Researcher: The target is Golgi-associated plant pathogenesis-related protein 1: MGKSASKQFHNEVLKAHNEYRQKHGVPPLKLCKNLNREAQQYSEALASTRILKHSPESSRGQCGENLAWASYDQTGKEVADRWYSEIKNYNFQQPGFTSGTGHFTAMVWKNTKKMGVGKASASDGSSFVVARYFPAGNVVNEGFFEENVLPPKK

The starting design is a 71-residue minibinder: QEPKYPGAAAINPKEHAEMLHHLIKYLKKQRDTFESLSEERQARIREAYDTLKNDLDVEPDDLILSFLGLQ

Predicted starting complex, target first:
Amino acid sequence: MGKSASKQFHNEVLKAHNEYRQKHGVPPLKLCKNLNREAQQYSEALASTRILKHSPESSRGQCGENLAWASYDQTGKEVADRWYSEIKNYNFQQPGFTSGTGHFTAMVWKNTKKMGVGKASASDGSSFVVARYFPAGNVVNEGFFEENVLPPKK
Amino acid sequence: QEPKYPGAAAINPKEHAEMLHHLIKYLKKQRDTFESLSEERQARIREAYDTLKNDLDVEPDDLILSFLGLQ
Repeated sequence: MGKSASKQFHNEVLKAHNEYRQKHGVPPLKLCKNLNREAQQYSEALASTRILKHSPESSRGQCGENLAWASYDQTGKEVADRWYSEIKNYNFQQPGFTSGTGHFTAMVWKNTKKMGVGKASASDGSSFVVARYFPAGNVVNEGFFEENVLPPKK
Repeated sequence: QEPKYPGAAAINPKEHAEMLHHLIKYLKKQRDTFESLSEERQARIREAYDTLKNDLDVEPDDLILSFLGLQ
């Protein structure tokens, strides 16, 4: 991905995240150069295998991580919108992790401060997007979702 | 108490299934069979199949099953 295109992609993803975060009354994220580099490197690893899989780092909580795949090149806005659309599955009356909500909750996690994002294409035309967040969200221990995943403002 | 995280359950099941289906279609277009792939590629495809079926509770479609010789 060229420098101008990657800058546009990073800014598009960040802008969408911060628009959604504002709807939930949580502070905006800042782009982090190290997280961008790490997300880009991992997106390239995924594109080489063409297999979606969370990184060992994210599984251990060293960062939060959202993944996306499409059979075509993806824009930052469409990826962010797709992750956020999981809000329709989230029950604010019973906060916690449930299947099909984890991308949304990672995006709006109150205590997350920074993010990075990368995108890589595979030779079959498909694309892999990786977002990383720090501090990691989606902590399933009691009370964390209630504190960090706030309902949208009226 | 140590933080706990959701692991593989955070992967979108539909995207994972579509990704694996798309990969298999691509490989078939290249005239590959599962047996013609490197051992490393075979292992990664088997892992993706196991994730789909066992962790994401999605039944693999006929294309996936046929390519893997499970049907």

How does it sit?

Modeller: The structures and binding effects here, however plausible, are computed rather than measured. The binder's opening loop runs along target N138 to N141 and reaches F97 and H54. Its first helix lies against target R50, I51, L52, W69 and D124, while its second meets T49, I51 and K53.

Researcher: What does K4S do in the binder's opening loop?

Modeller: It ranks about the same, so the start remains the working design. Both residues hydrogen-bond to target V140 and N141 through their backbone, which probably makes the side chain unimportant.

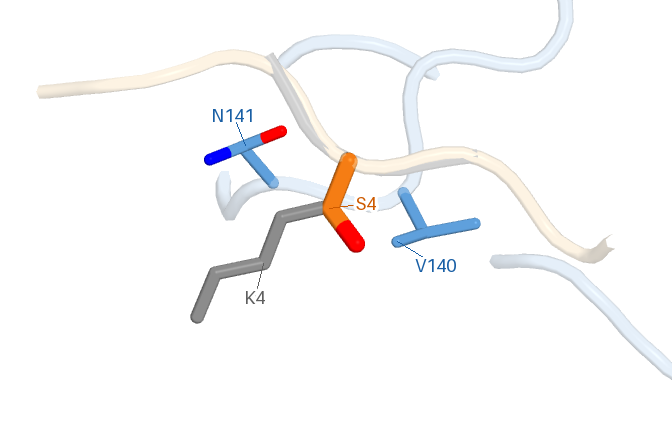
K4S beside target V140 and N141, with the old side chain gray, the new one orange and target residues blue. These views use one predicted model apiece and draw its polar contacts as dashes; the discussion ignores those that don't recur across predictions.

Researcher: And L23H, in the first helix?

Modeller: That variant ranks far worse. Leucine rests against target R50 and I51. Histidine hydrogen-bonds to R50 and D124 but loses I51, and binder E15 loses its salt bridge to target R82. The new polar bonds apparently cannot replace a hydrophobic fit.

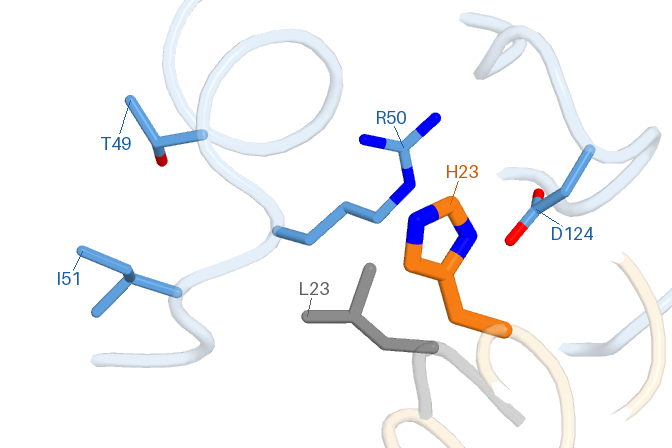
L23H with target T49, R50, I51 and D124.

Researcher: What about R31G, in a binder loop?

Modeller: It is predicted to bind more tightly and joins the working design. Neither residue makes lasting contact with the target, so the contacts don't explain the gain.

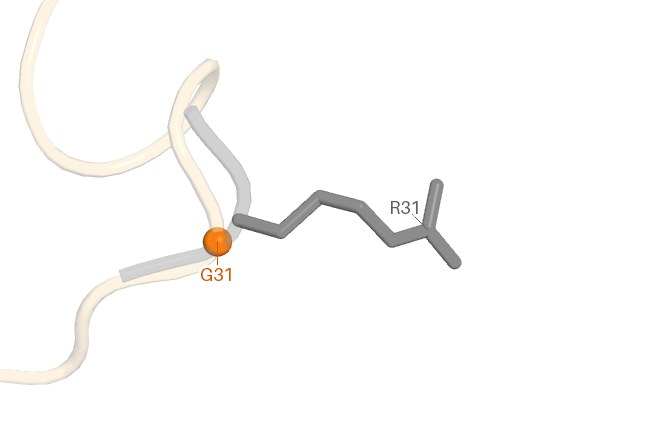
R31G, with no target residue near enough to draw.

Researcher: How does E18W fare in the first helix?

Modeller: It ranks worse, so glutamate stays. Both side chains lie against target W69, and binder A10 even gains contact with target H54. The bulky ring may fit less well, but the contacts show no clear cause.

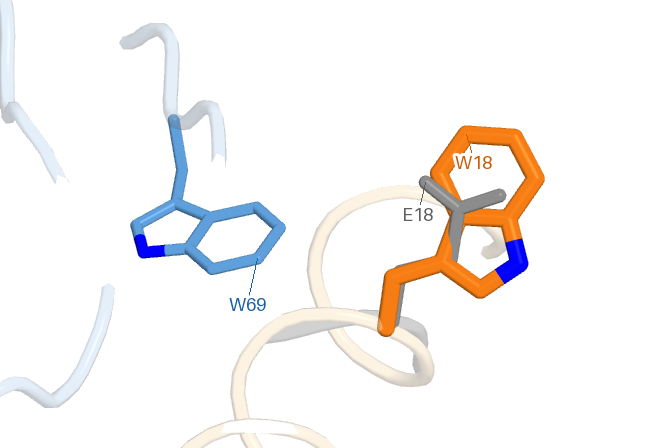
E18W beside target W69.

Researcher: What happens with L23P?

Modeller: Predicted binding is far weaker. Leucine's packing against target R50 and I51 gives way to a pose too uncertain to interpret. Proline lacks the backbone hydrogen that a helix uses for bonding, so it may distort the first helix.

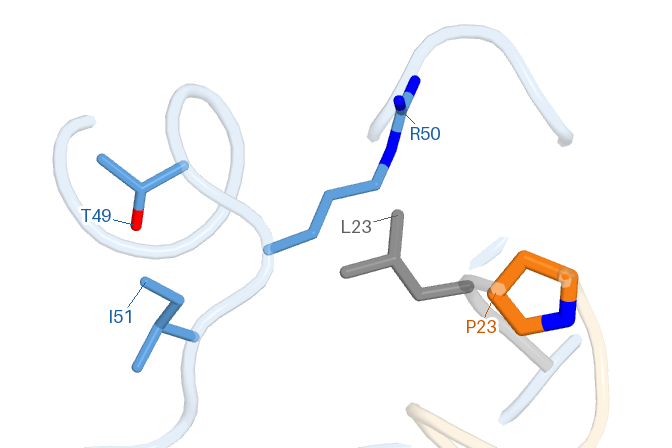
L23P with target T49, R50 and I51.

Researcher: And H16V, earlier in that helix?

Modeller: The ranking hardly moves, and histidine stays. Either residue only grazes target L52, so there seems little to gain or lose.

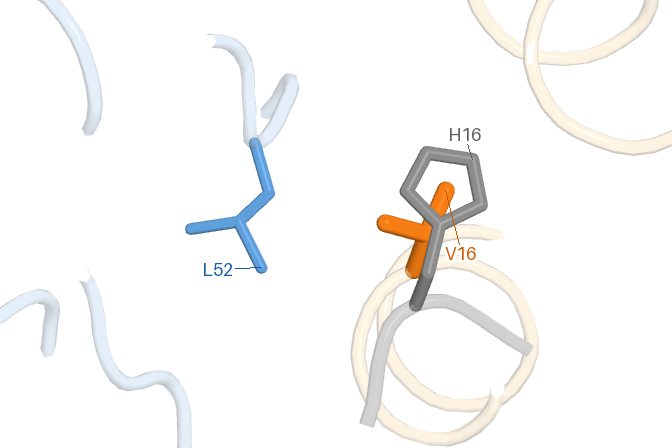
H16V beside target L52.

Researcher: What about P3Q, near the binder's tip?

Modeller: It comes out about level and is not kept. Proline brushes target V139 and N141, while glutamine settles against V139. That closer contact appears to add little.

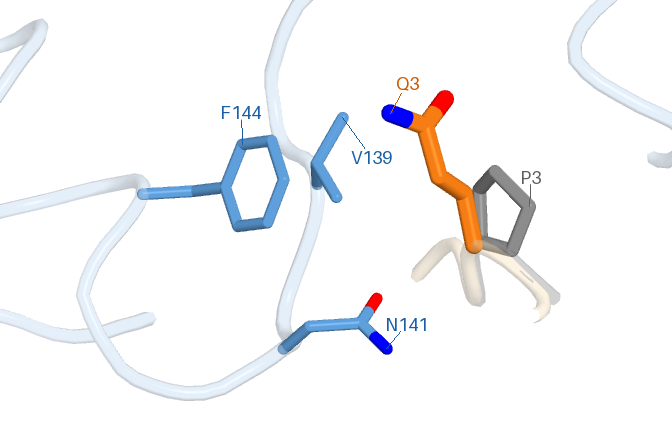
P3Q with target V139, N141 and F144.

Researcher: Further along the loop, what does A10N do?

Modeller: This variant ranks better and becomes the working design, with G31 retained. Alanine only skims target H54, F97 and H103. Asparagine packs against F97 and G102 and hydrogen-bonds to the backbone of H103, while its own backbone bonds to H54. A longer, polar side chain plausibly anchors the loop where alanine falls short.

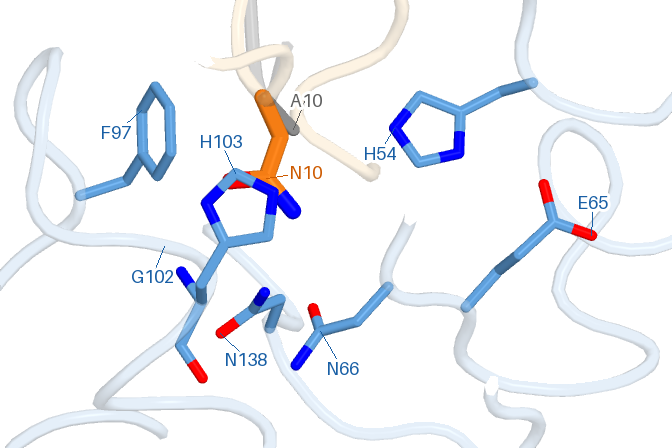
A10N among target residues including H54, F97, G102 and H103.

Researcher: How about K4E, which reverses a charge?

Modeller: Predicted binding is essentially unchanged, so lysine stays. The backbone bonds to target V140 and N141 persist, as with serine, again suggesting that the main chain does the work.

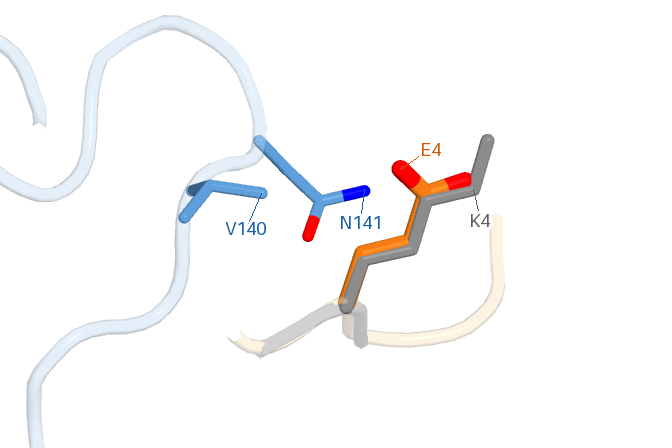
K4E beside target V140 and N141.

Researcher: And G7T, in the same loop?

Modeller: It ranks about the same and is left out. Glycine's faint contact with target H54 disappears. Binder N10 gains hydrogen bonds to target G102 and H103, while binder A9 leaves target F97, so these shifts may cancel.

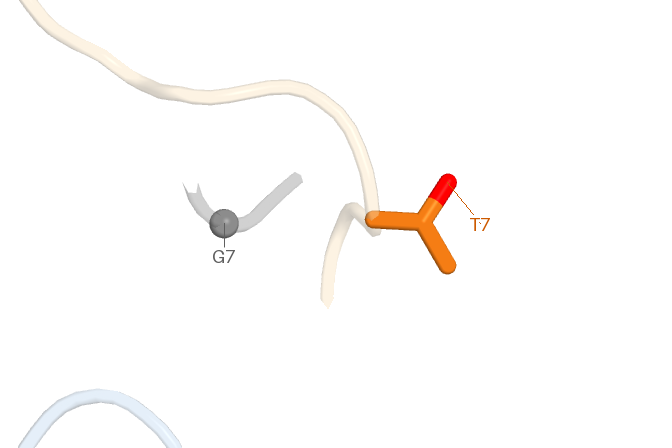
G7T, with the old binder laid onto the new pose and no target residue near enough to draw.

Researcher: What does N10P do?

Modeller: It is predicted to bind far more weakly. Proline keeps contact with target F97 but loses the hydrogen bonds to H54 and H103. Binder A9 takes over the H54 bond and the packing on target G102, apparently without compensating. Proline's rigidity and inability to donate hydrogen bonds are likely causes.

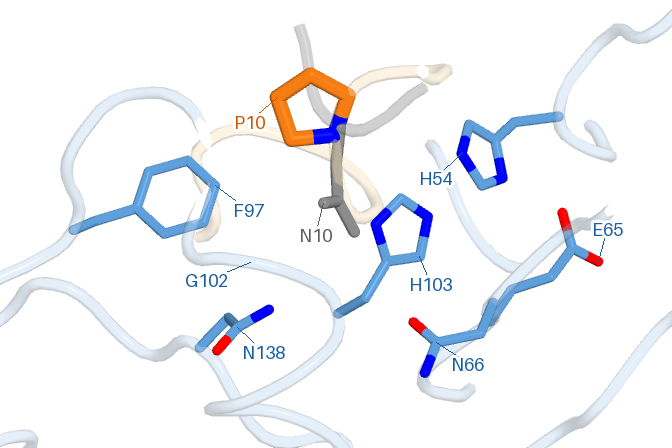
N10P among target residues including H54, F97, G102 and H103.

Researcher: What about E18M and M19S in the first helix, together with R44Q in the second?

Modeller: The combination ranks better, and all three enter the working design. M18 lies on target W69 as glutamate did, and its flexible, nonpolar chain may suit that ring. S19 keeps only W69, giving up methionine's contacts with target R50, I51, L52 and F128. Q44 just brushes target T49 and I51, where arginine packed against T49.

Elsewhere, binder E15 gains packing on target W69 and binder H16 on target L52, while binder H22 loses its hydrogen bond to target D124. The helix may settle differently, but no single edit can take the credit.

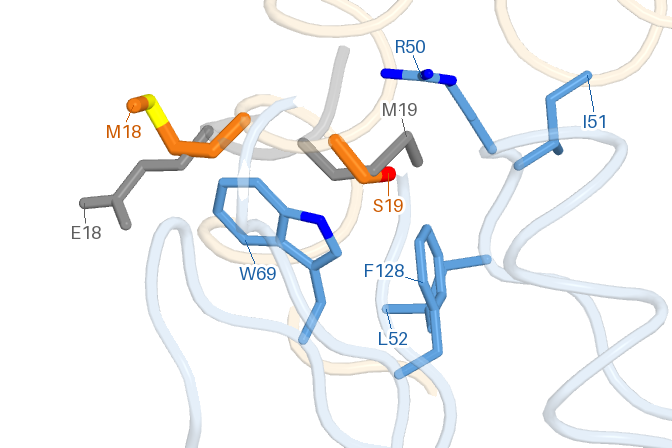
M19S and E18M with target R50, I51, L52, W69 and F128.

Researcher: And A9Y in the loop, with S19P and R41M in the helices?

Modeller: Together they rank worse, and none is kept. Y9 touches target F97 as alanine did. P19 reaches target R50, L52 and F128 as well as W69, but binder E15 loses its packing and hydrogen bond with W69. M41 gives up arginine's packing and hydrogen bond with target T49. Those losses or helix strain from proline could be responsible, though the edits aren't separated.

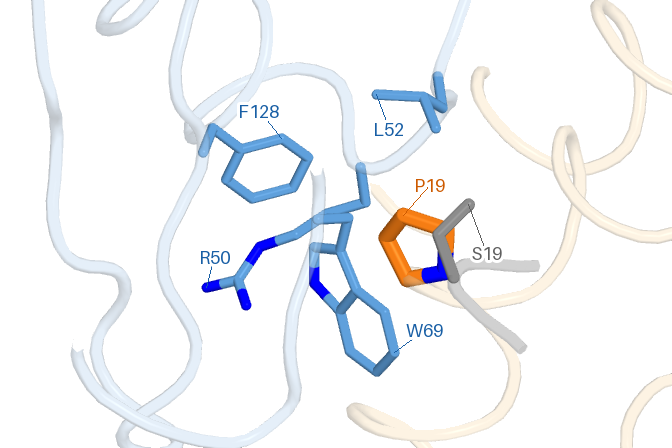
S19P with target R50, L52, W69 and F128.

Researcher: How do the loop edits Y5P and N10S fare with Y26D in the first helix?

Modeller: The variant is predicted to bind more weakly, so the working design stands. P5 keeps target G61 but loses V139, and binder K4 loses its backbone bond to target V140. S10 has only a bond from its backbone to target H103 in place of asparagine's network. D26 adds a salt bridge to tyrosine's contact with target R50, but sits near the negative target D124. A looser loop and charge repulsion may both contribute.

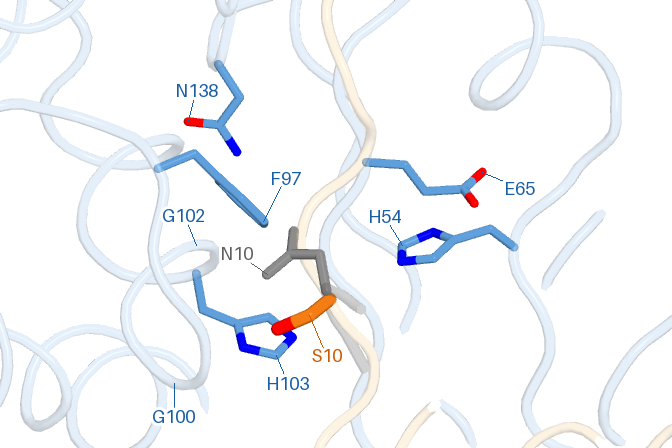
N10S among target residues including H54, F97, G102 and H103.

Researcher: What does E15D do in the first helix?

Modeller: There is no real change in rank, and glutamate stays. The shorter aspartate still packs against target W69 and bonds to its backbone, but loses the salt bridge to target R82. That bridge seems dispensable here.

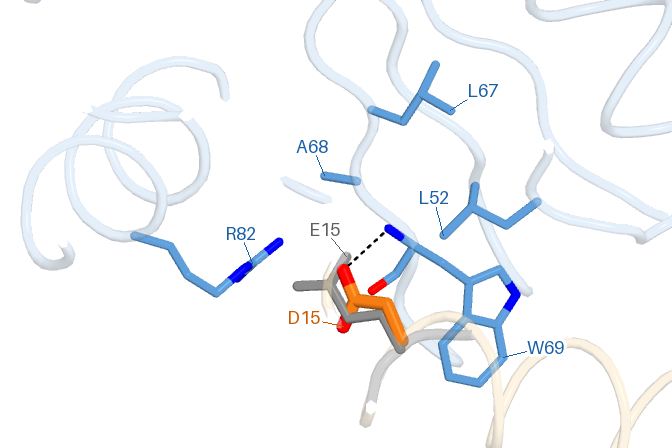
E15D with target L52, L67, A68, W69 and R82.

Researcher: And M18R?

Modeller: It ranks about level, so methionine remains. Arginine also lies against target W69, suggesting that either long, flexible chain can cover the ring.

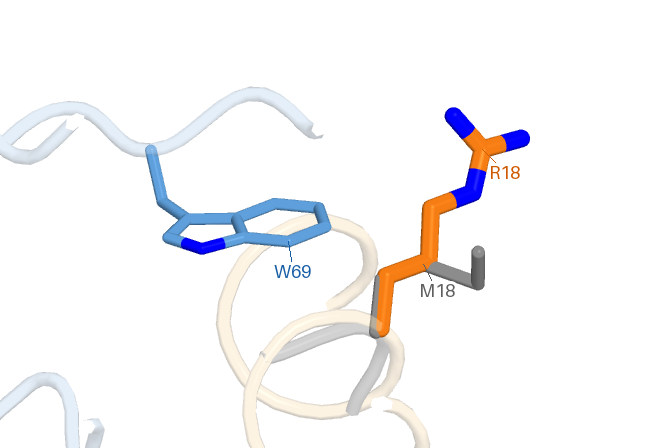
M18R beside target W69.

Researcher: Which design comes out best overall?

Modeller: The one carrying A10N, E18M, M19S, R31G and R44Q: QEPKYPGAANINPKEHAMSLHHLIKYLKKQGDTFESLSEERQAQIREAYDTLKNDLDVEPDDLILSFLGLQ

It ranks far better than the start, and its interface is predicted with confidence.

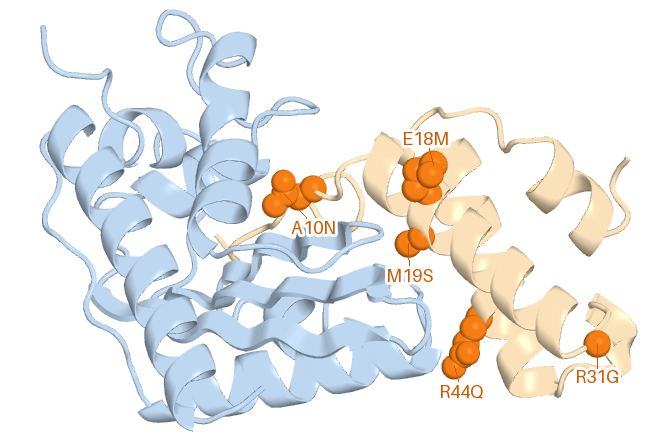
The final complex, with the target pale blue, the binder pale orange and side chains that differ from the start as orange spheres.

Researcher: So what does this target want from a binder?

Modeller: The predictions favor an opening loop that bonds through its backbone to target V140 and N141, with latitude in the side chain at binder position 4. They favor asparagine at position 10, engaging target H54, F97, G102 and H103.

In the first helix, they favor hydrophobic leucine at 23 against target R50 and I51. Around target W69, either acidic residue serves at binder position 15, methionine or arginine serves at 18, and a small serine is accommodated at 19. Away from the interface, glycine is preferred to arginine at 31.

They argue against proline at 10 or 23, histidine at 23 and tryptophan at 18. Keeping binder Y5, Y26 and R41 and avoiding proline at 19 also looks prudent, though that rests only on combined edits.